The target is YhcF, a GntR-family DNA-binding transcriptional regulator from Actinomycetes. The site is a mostly helical surface with adjoining loops, mixing nonpolar, polar and acidic side chains. The binder is a nanobody, numbered sequentially along its chain rather than by an antibody scheme.

Target sequence: MNEDAGPIFRQVAAEIENAIVDGSLAEESQAPSSNELAAFHRINPATAAKGLNQLVADGVLTKRRGVGMFVATGAREQLLKRRRGEFADQYVRPLMTEAQKLGISAGELAAMIDDWTNQR

Starting nanobody: QVQLVESGGGLVQAGGSLRLSCVVSGSLWFLFSKGWYRQAPGKQRELVAAITIGGITKYVDSVKGRFTISKDNAKKTVYLQMNSLKPEDTADYFCNLTATSISRKTVWGQGTQVTVSS

Structure prediction before any mutation:
Amino acid sequence: MNEDAGPIFRQVAAEIENAIVDGSLAEESQAPSSNELAAFHRINPATAAKGLNQLVADGVLTKRRGVGMFVATGAREQLLKRRRGEFADQYVRPLMTEAQKLGISAGELAAMIDDWTNQR
Amino acid sequence: QVQLVESGGGLVQAGGSLRLSCVVSGSLWFLFSKGWYRQAPGKQRELVAAITIGGITKYVDSVKGRFTISKDNAKKTVYLQMNSLKPEDTADYFCNLTATSISRKTVWGQGTQVTVSS
Repeated sequence: MNEDAGPIFRQVAAEIENAIVDGSLAEESQAPSSNELAAFHRINPATAAKGLNQLVADGVLTKRRGVGMFVATGAREQLLKRRRGEFADQYVRPLMTEAQKLGISAGELAAMIDDWTNQR
Repeated sequence: QVQLVESGGGLVQAGGSLRLSCVVSGSLWFLFSKGWYRQAPGKQRELVAAITIGGITKYVDSVKGRFTISKDNAKKTVYLQMNSLKPEDTADYFCNLTATSISRKTVWGQGTQVTVSS
């Protein structure tokens, strides 16, 4: 288990979100059960369930009584919008903070980004 | 619980092409990063290409521009398209699945031999 990435239930939620974002877990398809995730990762089923229930609370999954949890229609777009809204705080702010510590100007950062983009 | 079957290897002349397939059985295909590795006789197994859950691809320098990794989620299949093959590409090719965030579960296939003759 990778405990450095935060609580296990959040990691469960994140991997399901990543699968939805990349399209490998399609909208309206059935998500794995808590028991399947628990067996796969060798974790407590309650921990896996907590991760899945977080996604239900977020509107990413929907619960169909007696059947299971399904990827909500529009979940991929919702996740992309949320991640774009969080991007500045999660990536740009730490980037700019470290750049300040190292004396890297905004112009130098822009050049680094251009260089990376043109090489890909 | 999760099993892999590689296919598509064989004998091919230099400059030729092959497409390797890796069919995945099991319910949790989408939780894995997918990769192809190869091992030539007397050498260590090396990464050839990978595709992450997020869709990012990575290639070893020696195959960039010649090999393409892709996946088909409906068929639960990972592909390696190998073009402009060289004798140096001769190796056993292995499909690999890695679950990366919560557990470091790794699943290997049995391999498929690719032989490139000059």

Every structure is computed, and each outcome comes from comparing predicted interfaces, not from measurement. Each step edits the template, meaning the best nanobody so far.

## Step 1: positions 31 and 104

Leu31Trp/Arg104Thr is computed to be strongly unfavorable. Leu31 in CDR1 rests against target Glu15 and Phe40, while Arg104 in CDR3 has no stable partner. The variant cannot be placed reliably on the target, so crowding by tryptophan is only a possibility.

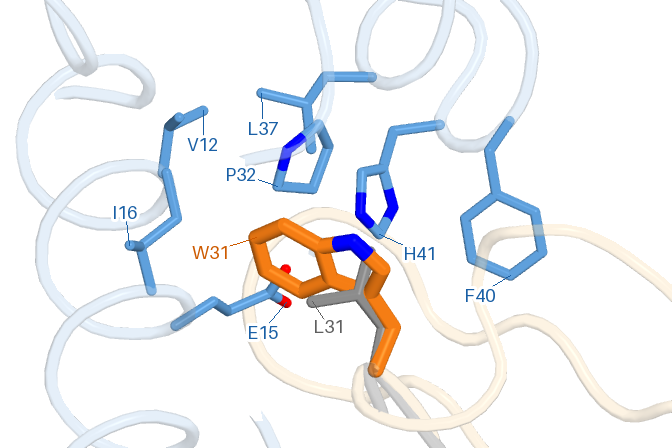
Leu31Trp near target Glu15 and Phe40, with the old side chain gray, the new one orange and target residues blue. Only one of the repeated predictions is pictured each time, with dashes for its possible hydrogen bonds; some don't hold up in repeat predictions, and the text doesn't count them.

## Step 2: positions 28 and 99

Leu28Phe/Ala99Tyr is expected to enhance affinity greatly and becomes the template. In CDR1, Phe28 retains leucine's contacts with target Pro32 and Phe40 and adds Glu36 and Leu37. In CDR3, Ala99 reaches only target Phe40, whereas tyrosine also meets His41 and hydrogen-bonds to Glu15. Both rings plausibly fill unused space, though their contributions cannot be separated. Elsewhere, binder Lys105 gains a hydrogen bond to the target Phe40 backbone, and framework Lys71 loses its salt bridge to target Asp22.

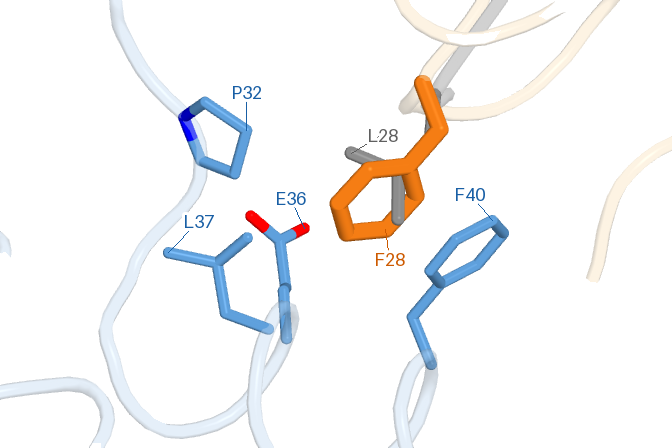
Leu28Phe beside target Pro32, Glu36, Leu37 and Phe40.

## Step 3: positions 29 and 104

Trp29Phe/Arg104Ser is computed to be favorable, and both edits carry forward. Trp29 in CDR1 only grazes target Ser24, and neither Phe29 nor either residue at 104 makes a lasting contact. The contacts do not explain the gain.

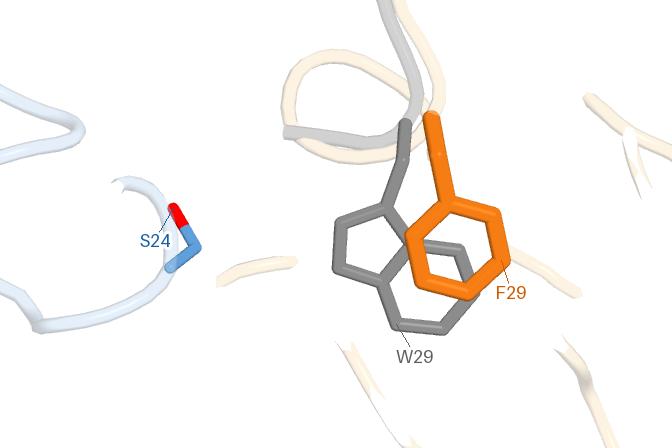
Trp29Phe near target Ser24.

## Step 4: positions 30, 102 and 105

Phe30Val/Ile102Phe/Lys105Thr is expected to reduce affinity sharply. In the template, Phe30 of CDR1 covers target Ile16, Ala19, Ser24, Leu25 and Pro32, while Ile102 of CDR3 sits against target Gln11, Val12, Glu15 and His41. Valine may be too small and phenylalanine too bulky, but no dependable complex emerges to show this.

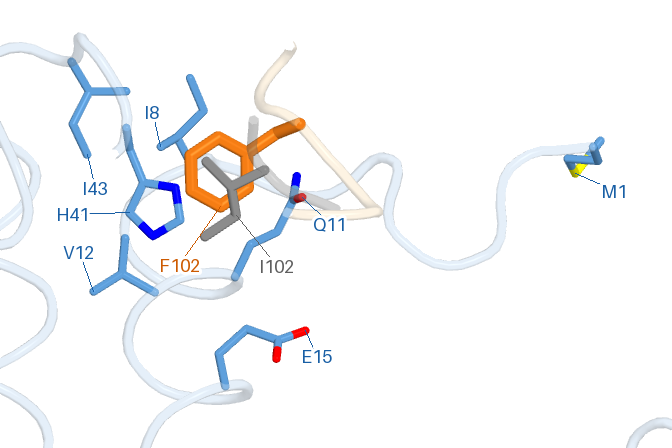
Ile102Phe near target Gln11, Val12 and His41.

## Step 5: positions 27 and 105

Ser27His/Lys105Leu is computed to be highly unfavorable. Ser27 in CDR1 touches target Pro32 and hydrogen-bonds to Glu36, and Lys105 in CDR3 bonds to the target Phe40 backbone. Leucine's side chain cannot donate such a bond, which may matter, but the variant's placement is uncertain.

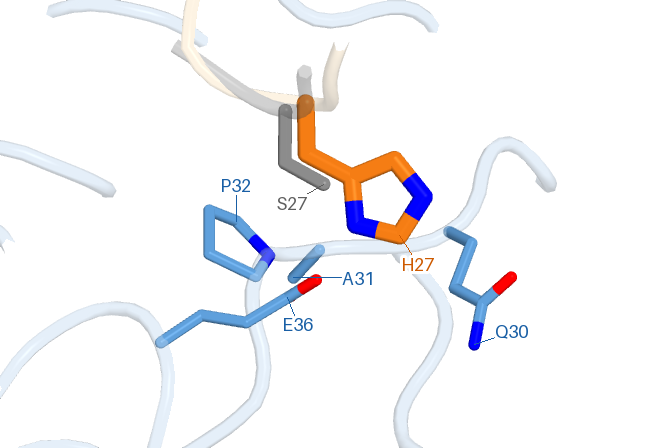
Ser27His beside target Pro32 and Glu36.

## Step 6: positions 99, 101 and 102

Tyr99Lys/Ser101Thr/Ile102Val is expected to reduce affinity greatly, even though target Glu15 gains a salt bridge from Lys99 and a hydrogen bond from Thr101. Position 99 loses target His41, the shorter Val102 loses target Glu15, and binder Ser27 releases target Glu36. The new polar contacts apparently cannot replace what is lost.

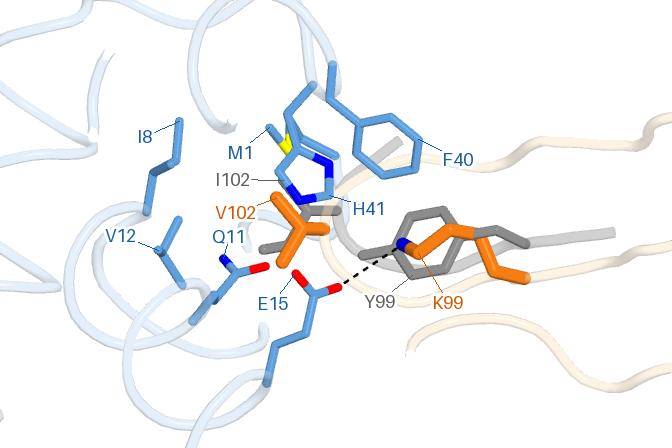
Ile102Val and Tyr99Lys with target Val12, Glu15, Phe40 and His41.

## Step 7: positions 102 and 103

Ile102Ser/Ser103Asn is computed to be strongly unfavorable. Ser102 touches target Met1 and hydrogen-bonds to His41, but gives up isoleucine's packing around Gln11 and Val12. Position 103 trades its bond to target His41 for one to the Phe40 backbone, and binder Phe30 and Tyr99 each shed a contact. Reduced nonpolar burial is a likely cost.

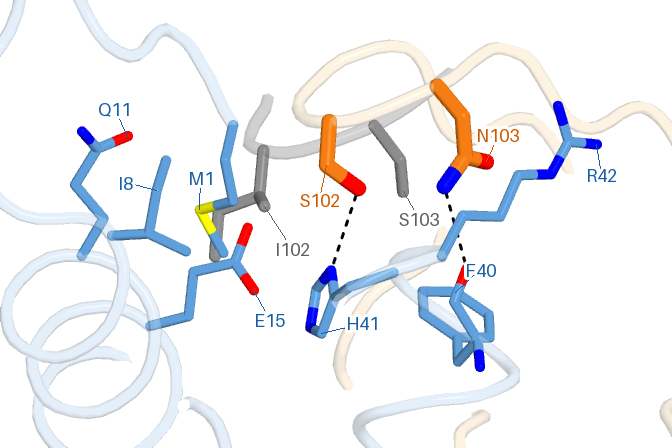
Ile102Ser and Ser103Asn near target Met1, Phe40 and His41.

## Step 8: positions 28, 53 and 102

Together, Phe28Ile/Ile53Asn/Ile102Asn are expected to reduce affinity severely, and no reliable binding geometry results. Ile53 in CDR2 merely brushes target Asp22 and Ser24, so removing the well-packed Phe28 and Ile102 is the more plausible cause.

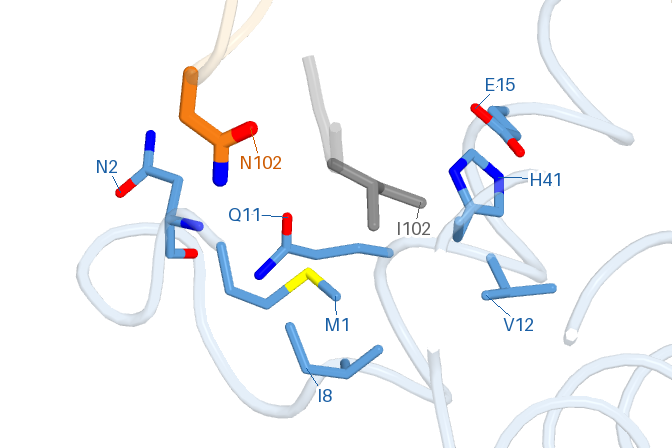
Ile102Asn, overlaid on the template's pose, near target Gln11, Val12 and His41.

## Step 9: positions 28 and 30

Phe28Ala/Phe30Tyr is computed to be very unfavorable, leaving the complex poorly defined. Both template rings touch target Pro32. Alanine removes one, and tyrosine adds a hydroxyl to the other in largely nonpolar surroundings; either could be responsible.

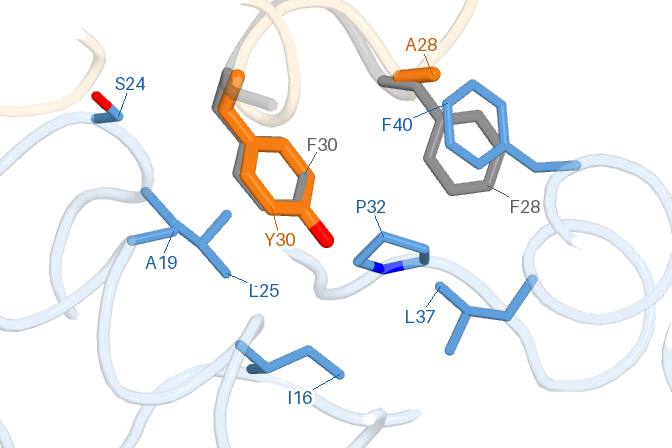
Phe30Tyr and Phe28Ala with target Ile16, Leu25, Pro32 and Phe40.

## Step 10: positions 27, 102 and 105

Ser27Leu/Ile102Tyr/Lys105Asp is expected to reduce affinity markedly. Leucine lacks the hydroxyl that bonds to target Glu36, tyrosine adds bulk near target Val12, and aspartate lacks lysine's reach and donor group for target Phe40. Without a trustworthy pose, these explanations remain tentative.

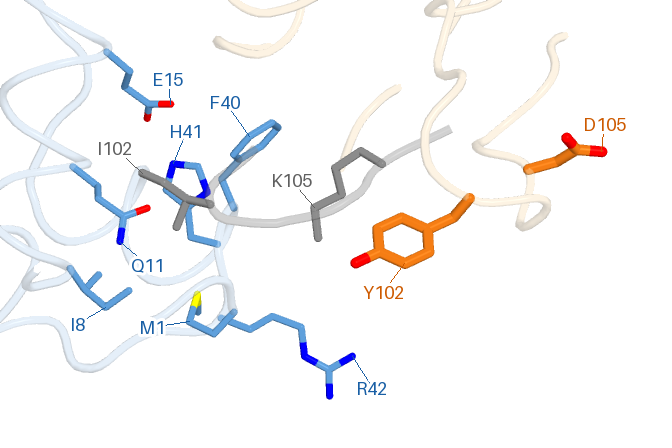
Ile102Tyr and Lys105Asp, overlaid on the template's pose, near target Gln11, Phe40 and His41.

## Step 11: positions 53, 100 and 101

Ile53Arg/Thr100Arg/Ser101Gly is computed to be favorable, and all three edits enter the template. Where isoleucine hardly reaches target Asp22, the long, positive Arg53 forms a salt bridge. Arg100 and Gly101 have no persistent partners, much like their predecessors. Framework Asn73 gains a hydrogen bond to the target Ser24 backbone, and binder Tyr99 adds packing against target Glu15. The bridge is the most visible explanation, although altered CDR3 flexibility could contribute.

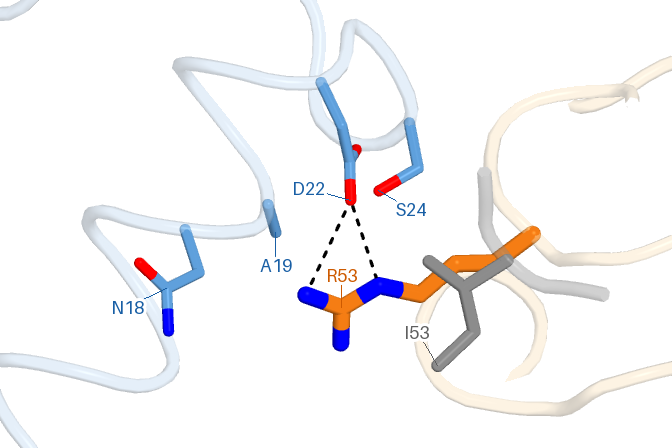
Ile53Arg beside target Asp22 and Ser24.

## Step 12: positions 53, 99 and 105

Arg53Gln/Tyr99Ala/Lys105Arg is expected to reduce affinity greatly. Neutral Gln53 touches target Ala19 instead of pairing with Asp22, and Ala99 keeps only target Phe40. Arg105 preserves the backbone bond but lies near the like-charged target Arg42. CDR1 contacts also rearrange, so the penalty may have several sources.

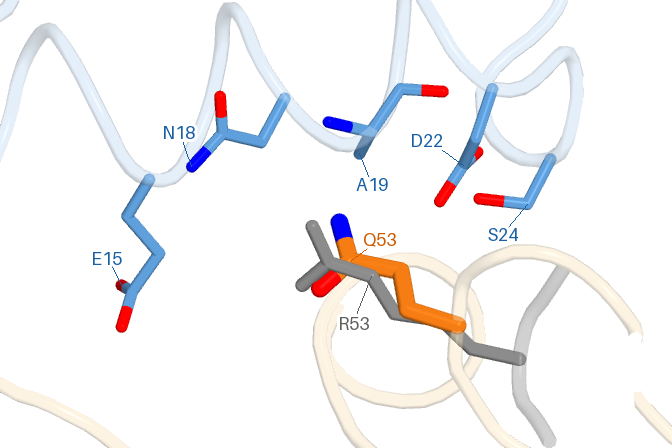
Arg53Gln near target Ala19 and Asp22.

## Step 13: positions 99 and 103

Tyr99Leu/Ser103His is computed to be unfavorable, though less so than the preceding step. Leu99 keeps target Phe40 but loses Glu15 and His41. His103 lies against target His41 and Arg42 without serine's hydrogen bond. Packing alone seems an incomplete substitute for the two hydroxyl groups.

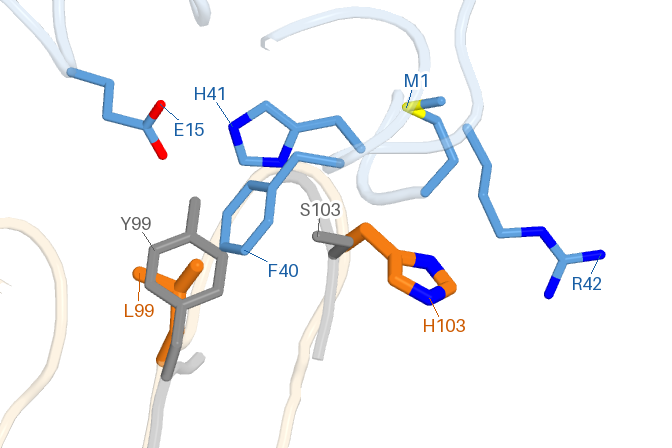
Tyr99Leu and Ser103His with target Glu15, Phe40, His41 and Arg42.

## Step 14: positions 30 and 53

Phe30Thr/Arg53Asn is expected to reduce affinity sharply. Of the target patch beneath phenylalanine, Thr30 retains only Ser24, and the short, neutral Asn53 cannot form the salt bridge to target Asp22. Uncovered nonpolar surface and the missing charge pair probably both count.

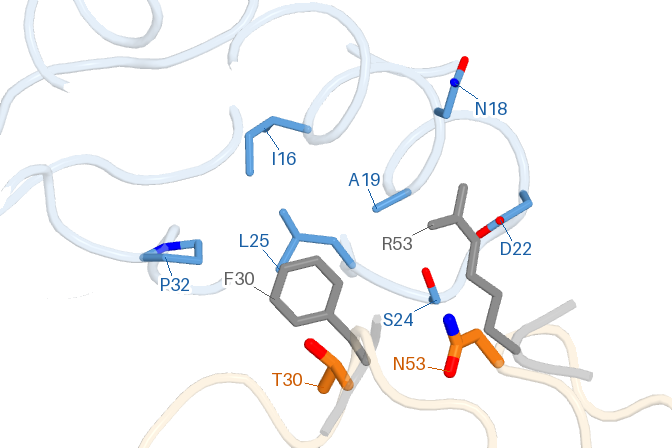
Phe30Thr and Arg53Asn near target Ile16, Asp22, Ser24 and Leu25.

## Step 15: positions 32, 53 and 102

Phe32Ile/Arg53Asn/Ile102Trp is computed to be strongly unfavorable. Trp102 keeps isoleucine's partners and adds target Ile8 and Ile43. However, Ile32 in CDR1 nearly loses target Phe40, the bridge to target Asp22 disappears, and binder Asn73 and Lys105 lose their hydrogen bonds. These losses may outweigh the added packing, or tryptophan may itself displace the binder.

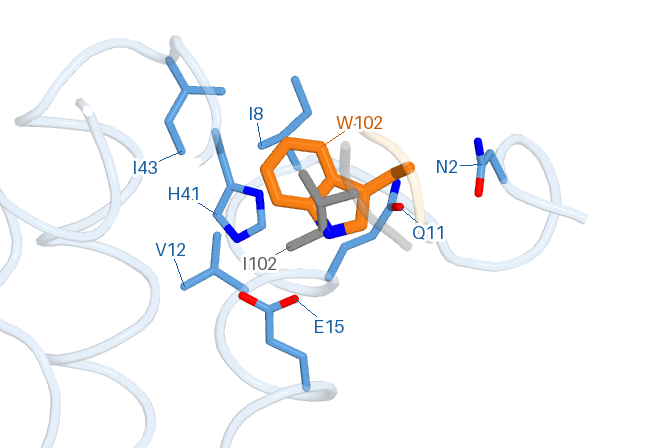
Ile102Trp among target Ile8, Val12, His41 and Ile43.

## Step 16: positions 31, 99 and 105

Leu31Trp/Tyr99Lys/Lys105Tyr is expected to reduce affinity severely, although Trp31 extends onto target Ile16, Ala19 and Leu37. Lys99 bonds to target His41 instead of Glu15, Tyr105 shifts its packing from target Phe40 to Arg42, and binder Asn73 loses its bond. As in step 1, tryptophan may fit poorly, but it is not tested alone.

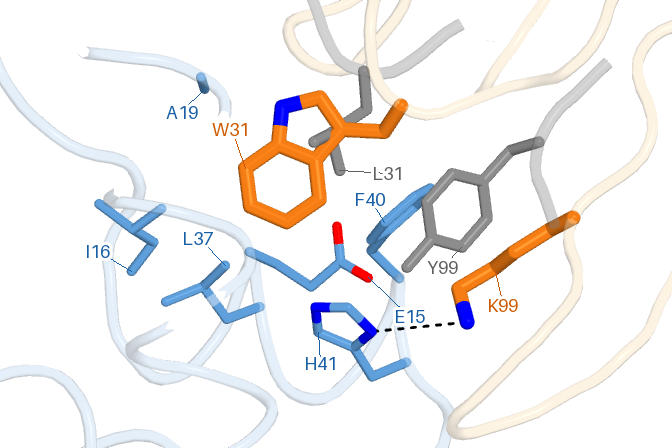
Leu31Trp and Tyr99Lys with target Glu15, Ile16, Phe40 and His41.

## Step 17: positions 32 and 99

Phe32Trp/Tyr99Glu is computed to be highly unfavorable. Trp32 contacts target Phe40 just as phenylalanine does. Glu99 replaces a hydrogen-bond donor with a negative charge beside target Glu15, making repulsion likely. Binder Ser27, Phe28 and Asn73 also lose contacts.

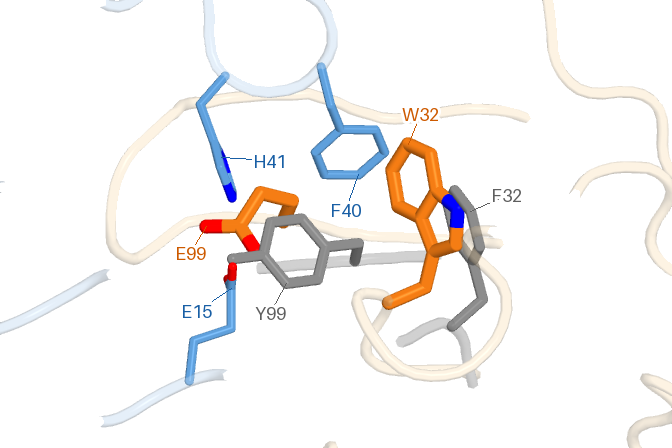
Tyr99Glu and Phe32Trp near target Glu15, Phe40 and His41.

## Step 18: positions 28 and 53

Phe28Asn/Arg53Asn is expected to reduce affinity greatly. The small, polar Asn28 keeps target Phe40 but leaves Pro32, Glu36 and Leu37, while Asn53 again forfeits the salt bridge. A new contact between binder Ile102 and target Ile8 apparently cannot compensate.

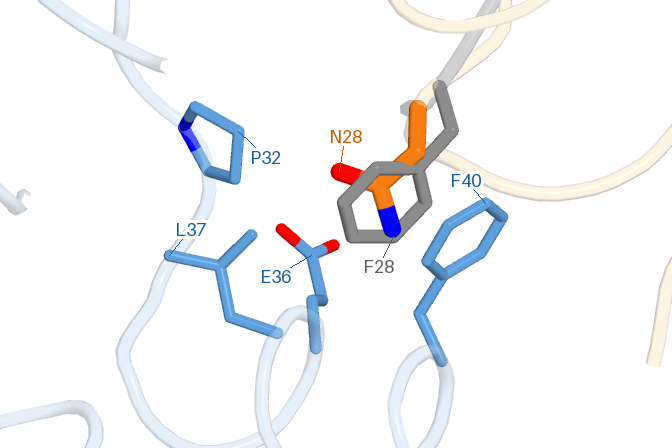
Phe28Asn beside target Pro32, Glu36, Leu37 and Phe40.

## Step 19: positions 31 and 99

Leu31Gln/Tyr99Arg is computed to be strongly unfavorable. Polar Gln31 makes only glancing contacts in place of leucine's packing against target Glu15 and Phe40. Arg99 forms a salt bridge with target Glu15 but loses His41. As in step 6, that charge pair seems insufficient to offset lost packing.

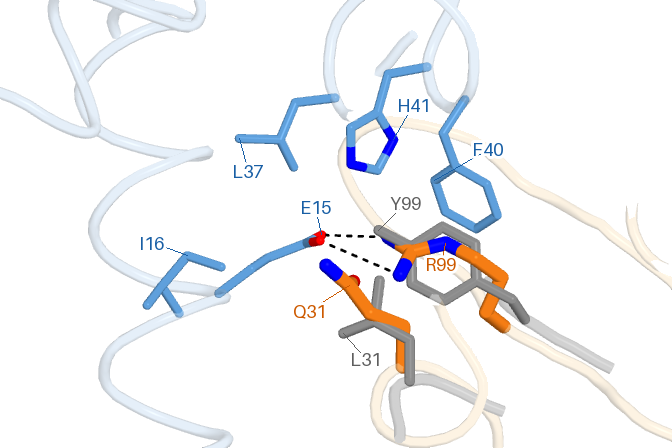
Tyr99Arg and Leu31Gln near target Glu15, Phe40 and His41.

## The resulting design

The best design is the template from step 11, carrying Leu28Phe/Trp29Phe/Ile53Arg/Ala99Tyr/Thr100Arg/Ser101Gly/Arg104Ser. Its interface is predicted with confidence, and the combined edits are expected to enhance affinity greatly over the start.

Final nanobody: QVQLVESGGGLVQAGGSLRLSCVVSGSFFFLFSKGWYRQAPGKQRELVAAITRGGITKYVDSVKGRFTISKDNAKKTVYLQMNSLKPEDTADYFCNLTYRGISSKTVWGQGTQVTVSS

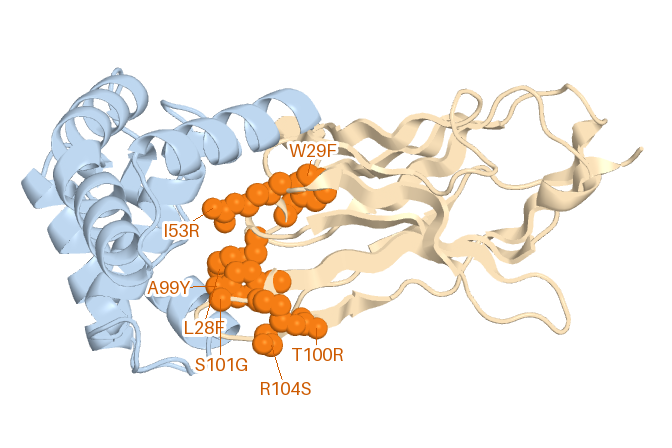
The final complex, with the target pale blue, the binder pale orange and side chains differing from the start as orange spheres.

## What the predictions favor

Because every step combines edits, preferences at single positions are inferences. The predictions favor a nonpolar CDR1 core: Phe30 over the target patch around Ile16, Ala19 and Leu25, and Phe28, Leu31 and Phe32 around target Phe40. In CDR3, they favor tyrosine at 99, which both packs against target Phe40 and His41 and bonds to Glu15, and a medium-sized, branched isoleucine at 102 against target Gln11, Val12 and His41.

Around this core, the favored side chains are polar: Arg53 for target Asp22, serines at 27 and 103 for target Glu36 and His41, and Asn73 and Lys105 for the target backbone at Ser24 and Phe40.

The predictions disfavor designs with smaller or more polar residues at 28 and 30, a charge of either sign at 99, or loss of arginine at 53. Variants with bulkier or polar residues at 31 and 102 also fare poorly, even when they touch more of the target.